Mutations in a minibinder designed against a Saprospira DUF7793 domain-containing protein

Target sequence, possibly a single domain of the protein: MDELQKLGETQNSVFFLSVDGIIYIKTVNSMPLTKEVMQENFELVQKISLDLGRPLKVFAESSKMQRLNRCAREYMRSEEAKSYDQYVVGSALLTPNQLSKMLGNFIIGLRKQARPIKVFTNEVAALDWLKAL

Starting binder, 67 residues: QPPFSVLFILSKIGGFEDKEILYKAIKFLRKNGVDEEMVDELERAVDEGAEEEKIFEPLEKILRSNQ

A model of the two together, with the target as the first chain:
Amino acid sequence: MDELQKLGETQNSVFFLSVDGIIYIKTVNSMPLTKEVMQENFELVQKISLDLGRPLKVFAESSKMQRLNRCAREYMRSEEAKSYDQYVVGSALLTPNQLSKMLGNFIIGLRKQARPIKVFTNEVAALDWLKAL
Amino acid sequence: QPPFSVLFILSKIGGFEDKEILYKAIKFLRKNGVDEEMVDELERAVDEGAEEEKIFEPLEKILRSNQ
């Protein structure tokens, strides 16, 4: 995490590549997460995956987001949004909130996921988990 | 800190539309000491078969209140 190469940006996030080949997605503002912003982020994931020639291990830091609107929530369930799973090996989501970590991981365990996804409060643990995928 | 991770996961898996997932989440929240009045509000919305938006709001309150 000490040496990151900036790869690009979207309206709400900046994407970096670490020396370990992990993609960091860092939220940089508090704008609402709309369908259009989600599409922009997913398209950048796809572009980076194709440029690197491999699916991506994603570390997401979303501490500045305020809300998903209804259109964004509906888009998340769409076949278009799901089609981007092919560009991802797995995702680690960072939260400072212990309850969110515990509940999020509990809910993840209730339904089979297309790709590994896990919530962390500790960045080092998240990166170690991603490296082992 | 926004409670994005849980809301994102629930949205992705269609959990807002699945009462069994929501009741399991409610039981989990009670077991972990979340304020009973807040959990009761969420449970009433689920019991009534409330639309996704009405379930989203009390869950968001719980997650924001426990940051």

The site combines nonpolar target residues on helices (M76, L99, L103, F106, I107) and strands (L93, V119) with the arginines R67, R70, R73, R77 and R111. The binder lays helix 1 across it, with helices 2 and 4 contributing further contacts. All structures are computed, and each effect comes from comparing predicted interfaces, so nothing here is measured. Each round mutates the template, the best binder so far, which changes only when a variant improves on it.

Once V6A+E17K+I21R is in the starting sequence, predicted affinity is far lower. A6 retains little of the valine's packing against target S100 and L103, and K17 loses the salt bridge to target R77. R21 brings positive charge beside target R111, whose bridge to binder D18 disappears. Lost packing and charge repulsion may both contribute.

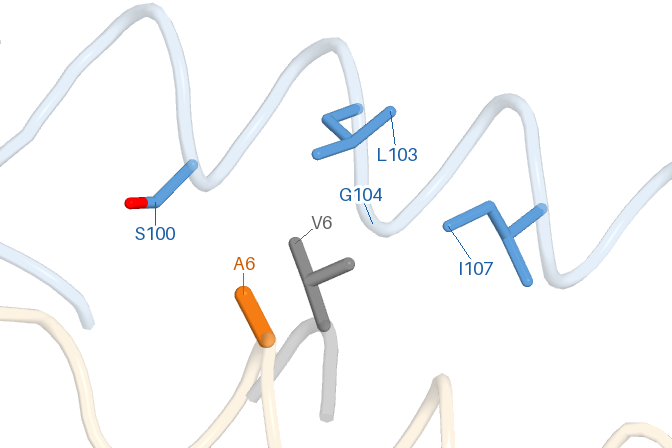
V6A near target S100, L103, G104 and I107, with the old side chain gray, the new one orange and target residues blue. In every panel, a dashed line is a polar contact in that particular model; the description keeps to bonds found in a majority of the models.

For the E57R+I62S variant, modelled binding deteriorates. Both helix 4 positions start with only marginal contact, to target R67 and L99 respectively. Binder E60 loses its salt bridge to target R67 and binder V34 leaves target L99, so the cost may be indirect.

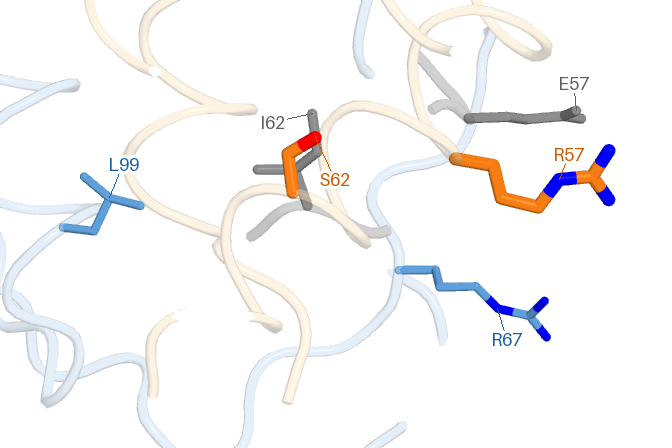
E57R and I62S with target R67 and L99.

It seems that F56K+E60Y is inconsequential for predicted binding, and the template stays. Helix 4 gives up F56's packing on target R67 and R73 and E60's salt bridge to R67. Y60 now lies against target M65 and binder I13 against target I107, which may compensate.

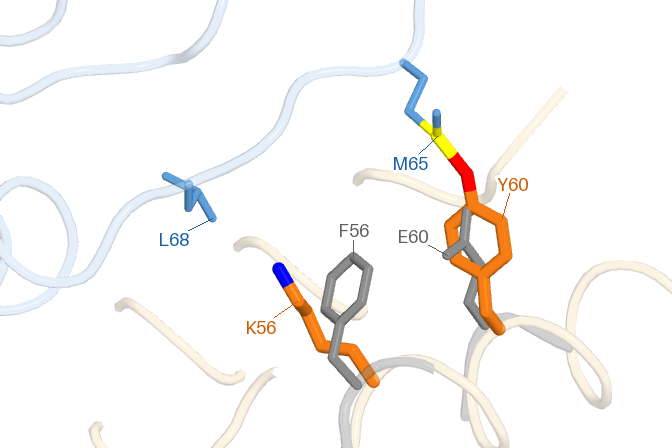
F56K and E60Y with target M65 and L68, the old binder overlaid on the new pose.

With P3R+F8M+L29V in the sequence, expected affinity is lower. R3 reaches target P96, N97 and S100, and M8 keeps contact with target M76. In helix 2, the shorter V29 trades target L99 for L103, while binder V34 also leaves L99. Poorer coverage of that leucine is one possible cause.

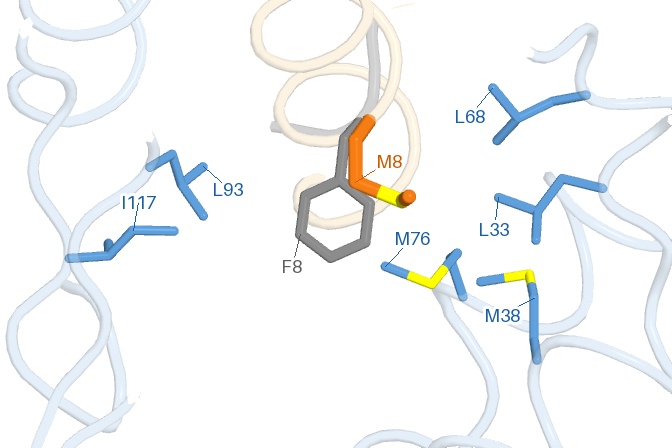
F8M among target M38, L68, M76 and L93.

For K12V+L63Y, computed binding deteriorates sharply. V12 in helix 1 still meets target M76 but cannot form the lysine's salt bridge to target D85. In helix 4, Y63 rests on target S100, losing both the packing on target L99 and the backbone hydrogen bond to target N97. Either loss could matter.

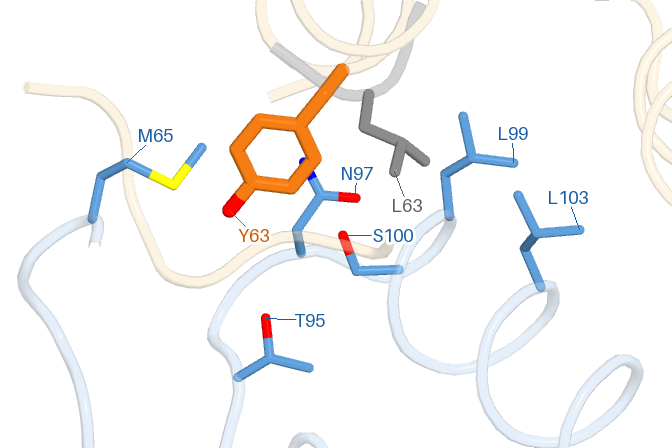
L63Y with target N97, L99, S100 and L103.

L10F+I13H appears unfavorable to predicted binding. In helix 1, F10 keeps the contact with target I107, while H13 retains a backbone hydrogen bond to target R111 and adds a hydrogen bond to target Q113. Farther away, binder F4 loses target L33 and L68, and binder E52 its bridge to target R77, suggesting that the rings disturb the wider fit.

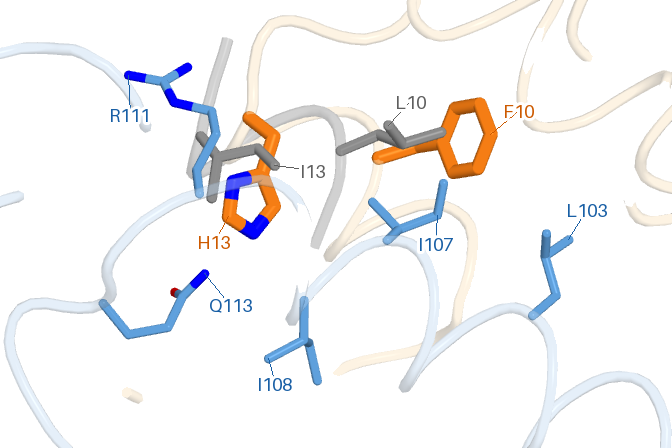
L10F and I13H with target I107, R111 and Q113.

Once P2G+S5V+F8Y is in place, predicted affinity is higher, and this variant becomes the template. G2, in the N-terminal loop, exchanges proline's packing on target S63 and M65 for a backbone hydrogen bond to target S100. V5 offers the strand residues L93 and V119 of the target a nonpolar partner in place of serine, and Y8 reaches target L93 as well as M76. Better hydrophobic packing is plausible, though no single mutation can be credited.

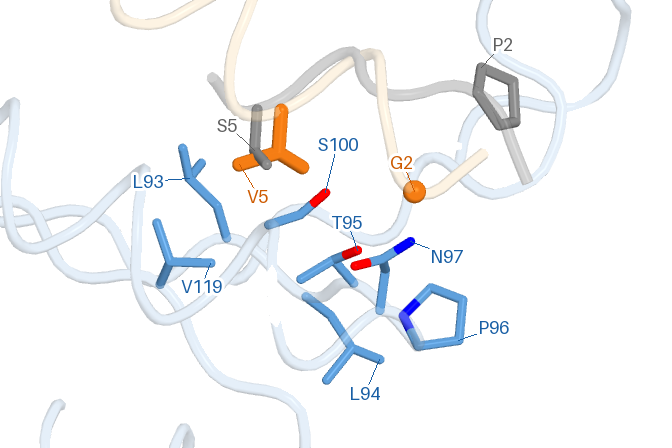
P2G and S5V with target L93, T95, S100 and V119.

For the P3V+F4Y variant, modelled binding improves, and both mutations join the template. V3 makes only glancing contact, and Y4 lies on the same target loop as the phenylalanine, at M65, Q66 and R67. Nearby, binder G2 switches to a backbone-to-backbone hydrogen bond with target S63, and binder L7 settles against target R67 and R73. The gain may reflect a reseating of the start of helix 1.

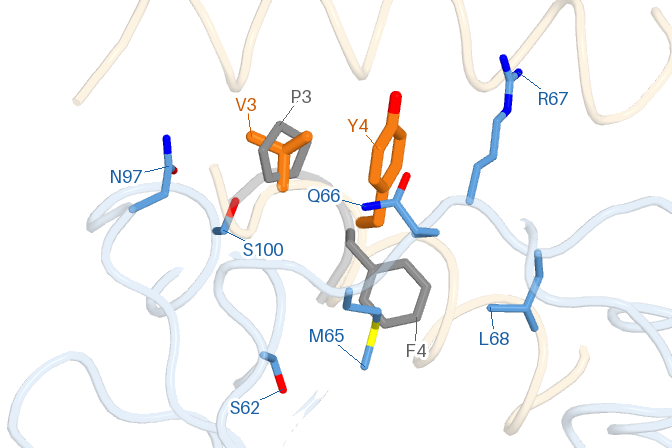
P3V and F4Y with target M65, Q66, R67, N97 and S100.

K12E+I13E seems unfavorable to computed binding. E12 replaces the salt bridge to target D85 with two neighboring negative charges and loses target I117. E13 hydrogen-bonds to target Q113 but no longer packs on target I107. As with K12V, removing the lysine's charge pairing is a likely contributor.

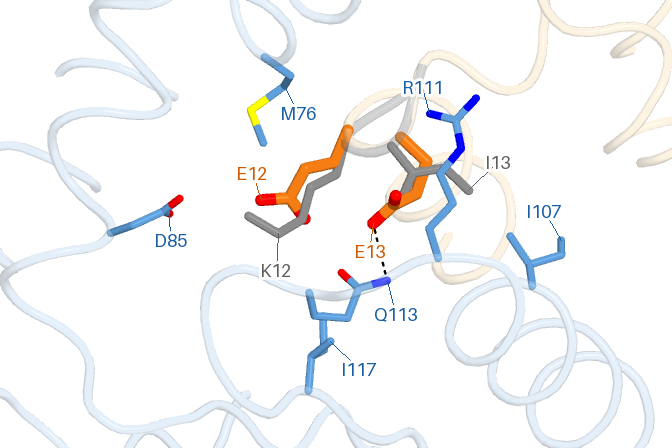
K12E and I13E with target D85, I107, Q113 and I117.

With E51D+E53Q in the template, predicted affinity is about the same, and neither is kept. The shorter D51, in the loop before helix 4, loses its salt bridge to target R70, and neutral Q53 loses the bridge to target R73. These pairs appear dispensable, perhaps because water competes for them.

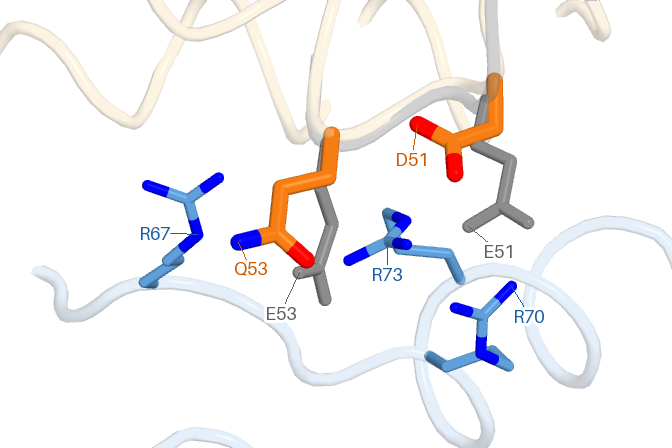
E51D and E53Q with target R67, R70 and R73.

For Y4F+E53D, expected binding is essentially unchanged, so the template stands. F4 covers the same target loop residues as tyrosine, suggesting that the hydroxyl adds little. D53 pairs with target R67 and R70 as well as R73, yet the extra salt bridges bring no evident benefit.

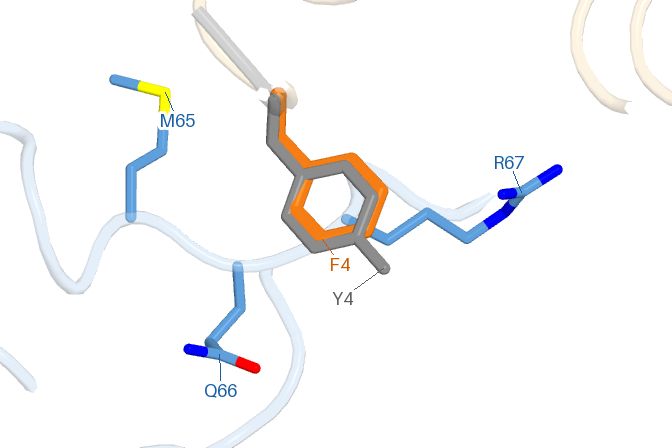
Y4F against target M65, Q66 and R67.

V6M+I62V looks unfavorable to predicted binding. M6 extends beyond target S100 to L103 and G104, but binder I9 loses target I107, possibly because the longer side chain crowds the helix. V62 grazes target L99 much as isoleucine does, so the contacts reveal little about its role.

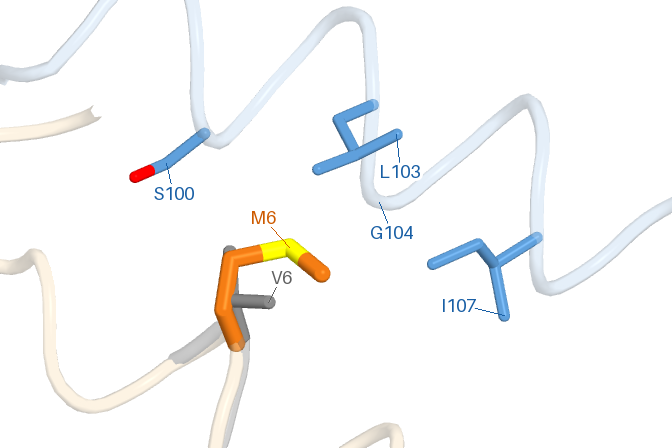
V6M with target S100, L103, G104 and I107.

Once V5A+E17R is introduced, modelled affinity is lower. A5 is too short to keep the packing on target L93 and T95. In the loop after helix 1, R17 turns the salt bridge with target R77 into a meeting of like charges. Both changes plausibly cost binding in the model.

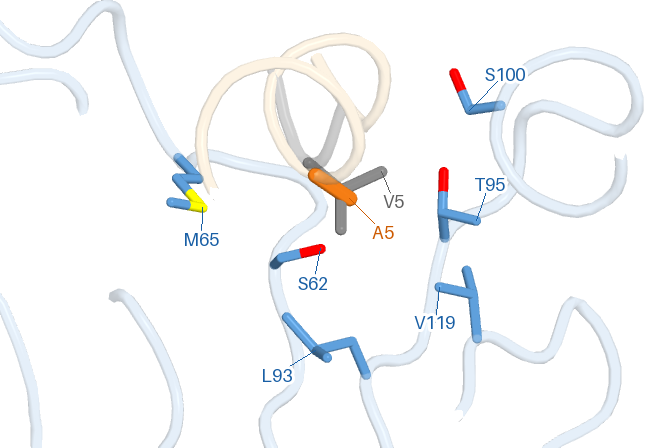
V5A with target S62, L93, T95 and V119.

For the E60R+N66R variant, predicted binding stays about level, and the template is retained. E60 only brushes target R67 by this stage, and R60 has no stable partner. R66, in the C-terminal loop, rests on target L99 as the asparagine does. Both positions appear tolerant.

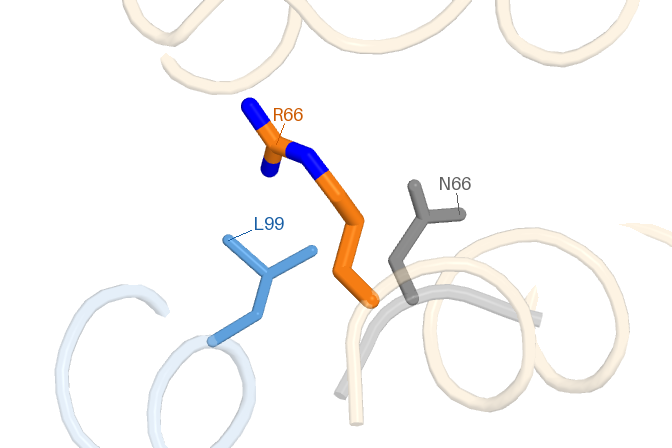
N66R beside target L99.

E52Q+E53Y+L63P seems strongly unfavorable to computed binding. Q52 loses the salt bridges to target R73 and R77, and Y53 loses another to R73. P63 lets go of target N97 and L99, and proline may also distort helix 4. Since an earlier round tolerates an uncharged position 53, positions 52 and 63 are the likelier causes.

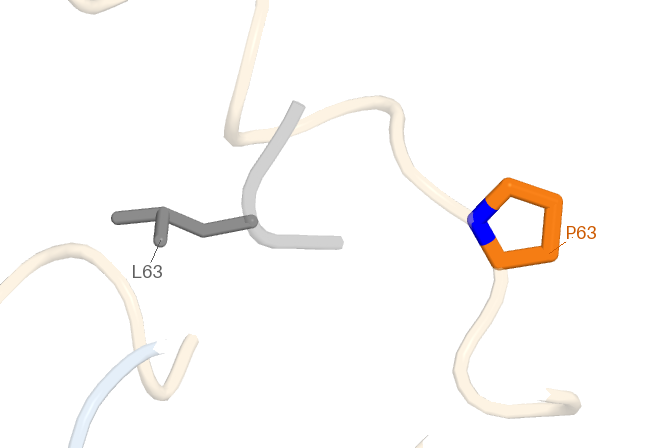
L63P, with the old binder overlaid on the new pose and no target residue near enough to draw.

With I62L+L63I in the sequence, expected affinity is lower. L62 remains at the margin of target L99. I63 keeps the backbone hydrogen bond to target N97 but no longer packs on L99. All three replacements of binder L63 lose that contact, which suggests that leucine's shape matters, although none is tested alone.

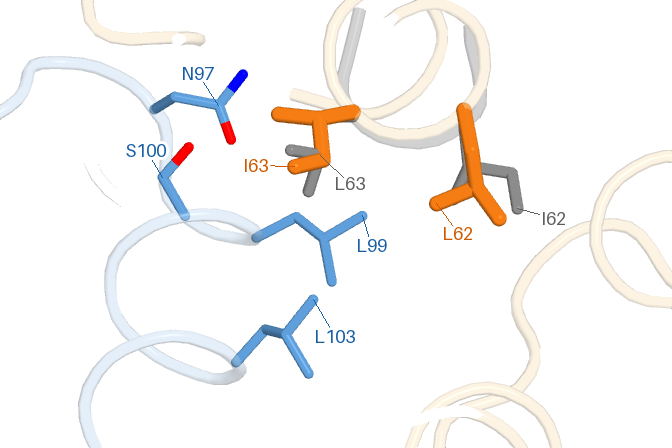
I62L and L63I with target N97, L99, S100 and L103.

For L7V+I9V+S11Y, predicted binding deteriorates. V7 falls short of target R67 and R73, and V9 keeps target I107 and I108 but loses G104. Y11 gains a hydrogen bond to target R73 and packing on target R77, apparently too little to offset two shortened side chains in helix 1.

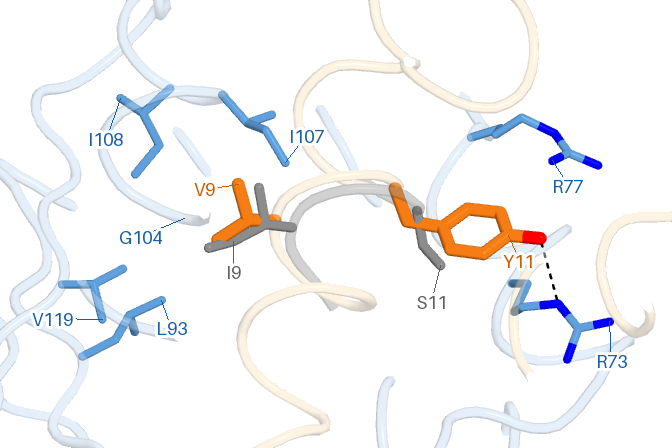
I9V and S11Y with target R73, R77, G104, I107 and I108.

V5T+L10S appears strongly unfavorable to modelled binding. T5 hydrogen-bonds to target S62 and still meets target L93, but S10 loses target I107, as does the neighboring binder I9. Placing hydroxyls on this largely nonpolar face and uncovering I107 probably accounts for the decline.

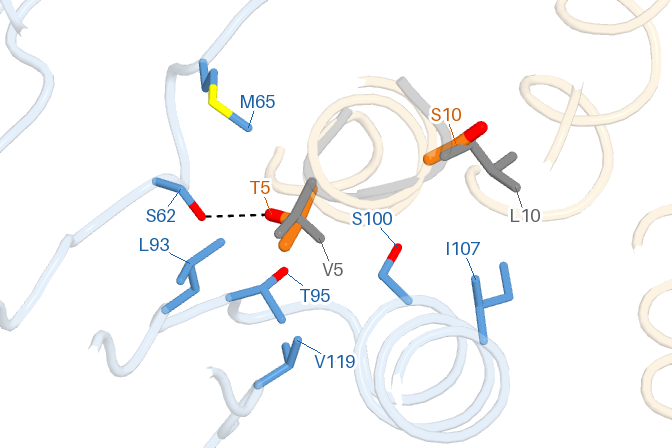
V5T and L10S with target S62, L93, I107 and V119.

Once L10F+L29R is in the template, predicted affinity is far lower. F10 still contacts target I107 and R29 still contacts target L99, so the direct contacts do not explain the size of the drop. A charge beside that leucine may be costly, and binder L7 loses target R67 and R73, hinting at a shifted helix 1.

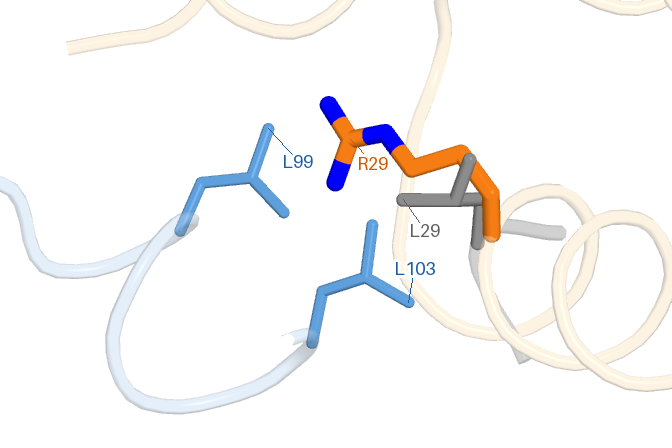
L29R with target L99 and L103.

The best design overall is the template from round eight, carrying P2G+P3V+F4Y+S5V+F8Y. Its predicted binding is far better than that of the starting binder, and its interface is modelled with confidence.

Final binder: QGVYVVLYILSKIGGFEDKEILYKAIKFLRKNGVDEEMVDELERAVDEGAEEEKIFEPLEKILRSNQ

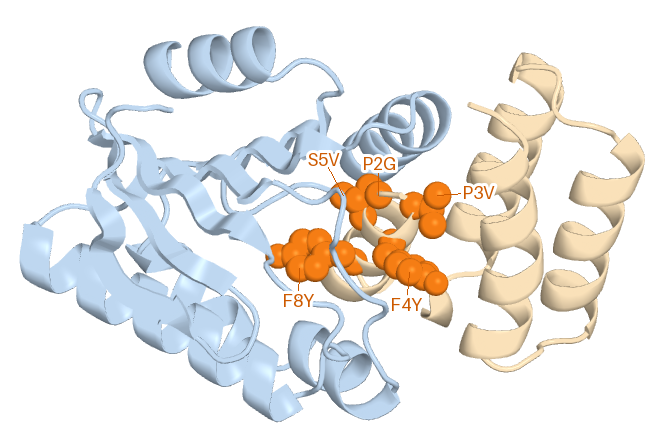
The final complex, with the target pale blue, the binder pale orange and side chains that differ from the start as orange spheres.

Because every round combines mutations, the preferences at single positions are inferences. The predictions favor a closely fitted nonpolar face on binder helix 1: V5 against target L93 and T95, V6 against target S100, L7 along target R67 and R73, and I9, L10 and I13 around target I107. They favor an aromatic ring at binder position 4 on the target's M65 to R67 loop, Y8 reaching target M76 and L93, and G2 bonding to the target backbone. Binder L29 and L63 cover target L99, and I62 is best retained despite its slight contact. Binder K24 and F28 cover target F106 throughout the design's progress but are untested.

Among charges, the predictions favor binder K12 opposite target D85, E17 opposite target R77, and probably E52 between target R73 and R77, while binder positions 51, 53, 60 and 66 tolerate change. They disfavor shrinking or enlarging the fitted nonpolar residues, making them polar, and placing like charges beside target R77, D85 or R111. Added hydrogen bonds or salt bridges do not by themselves signal better predicted binding.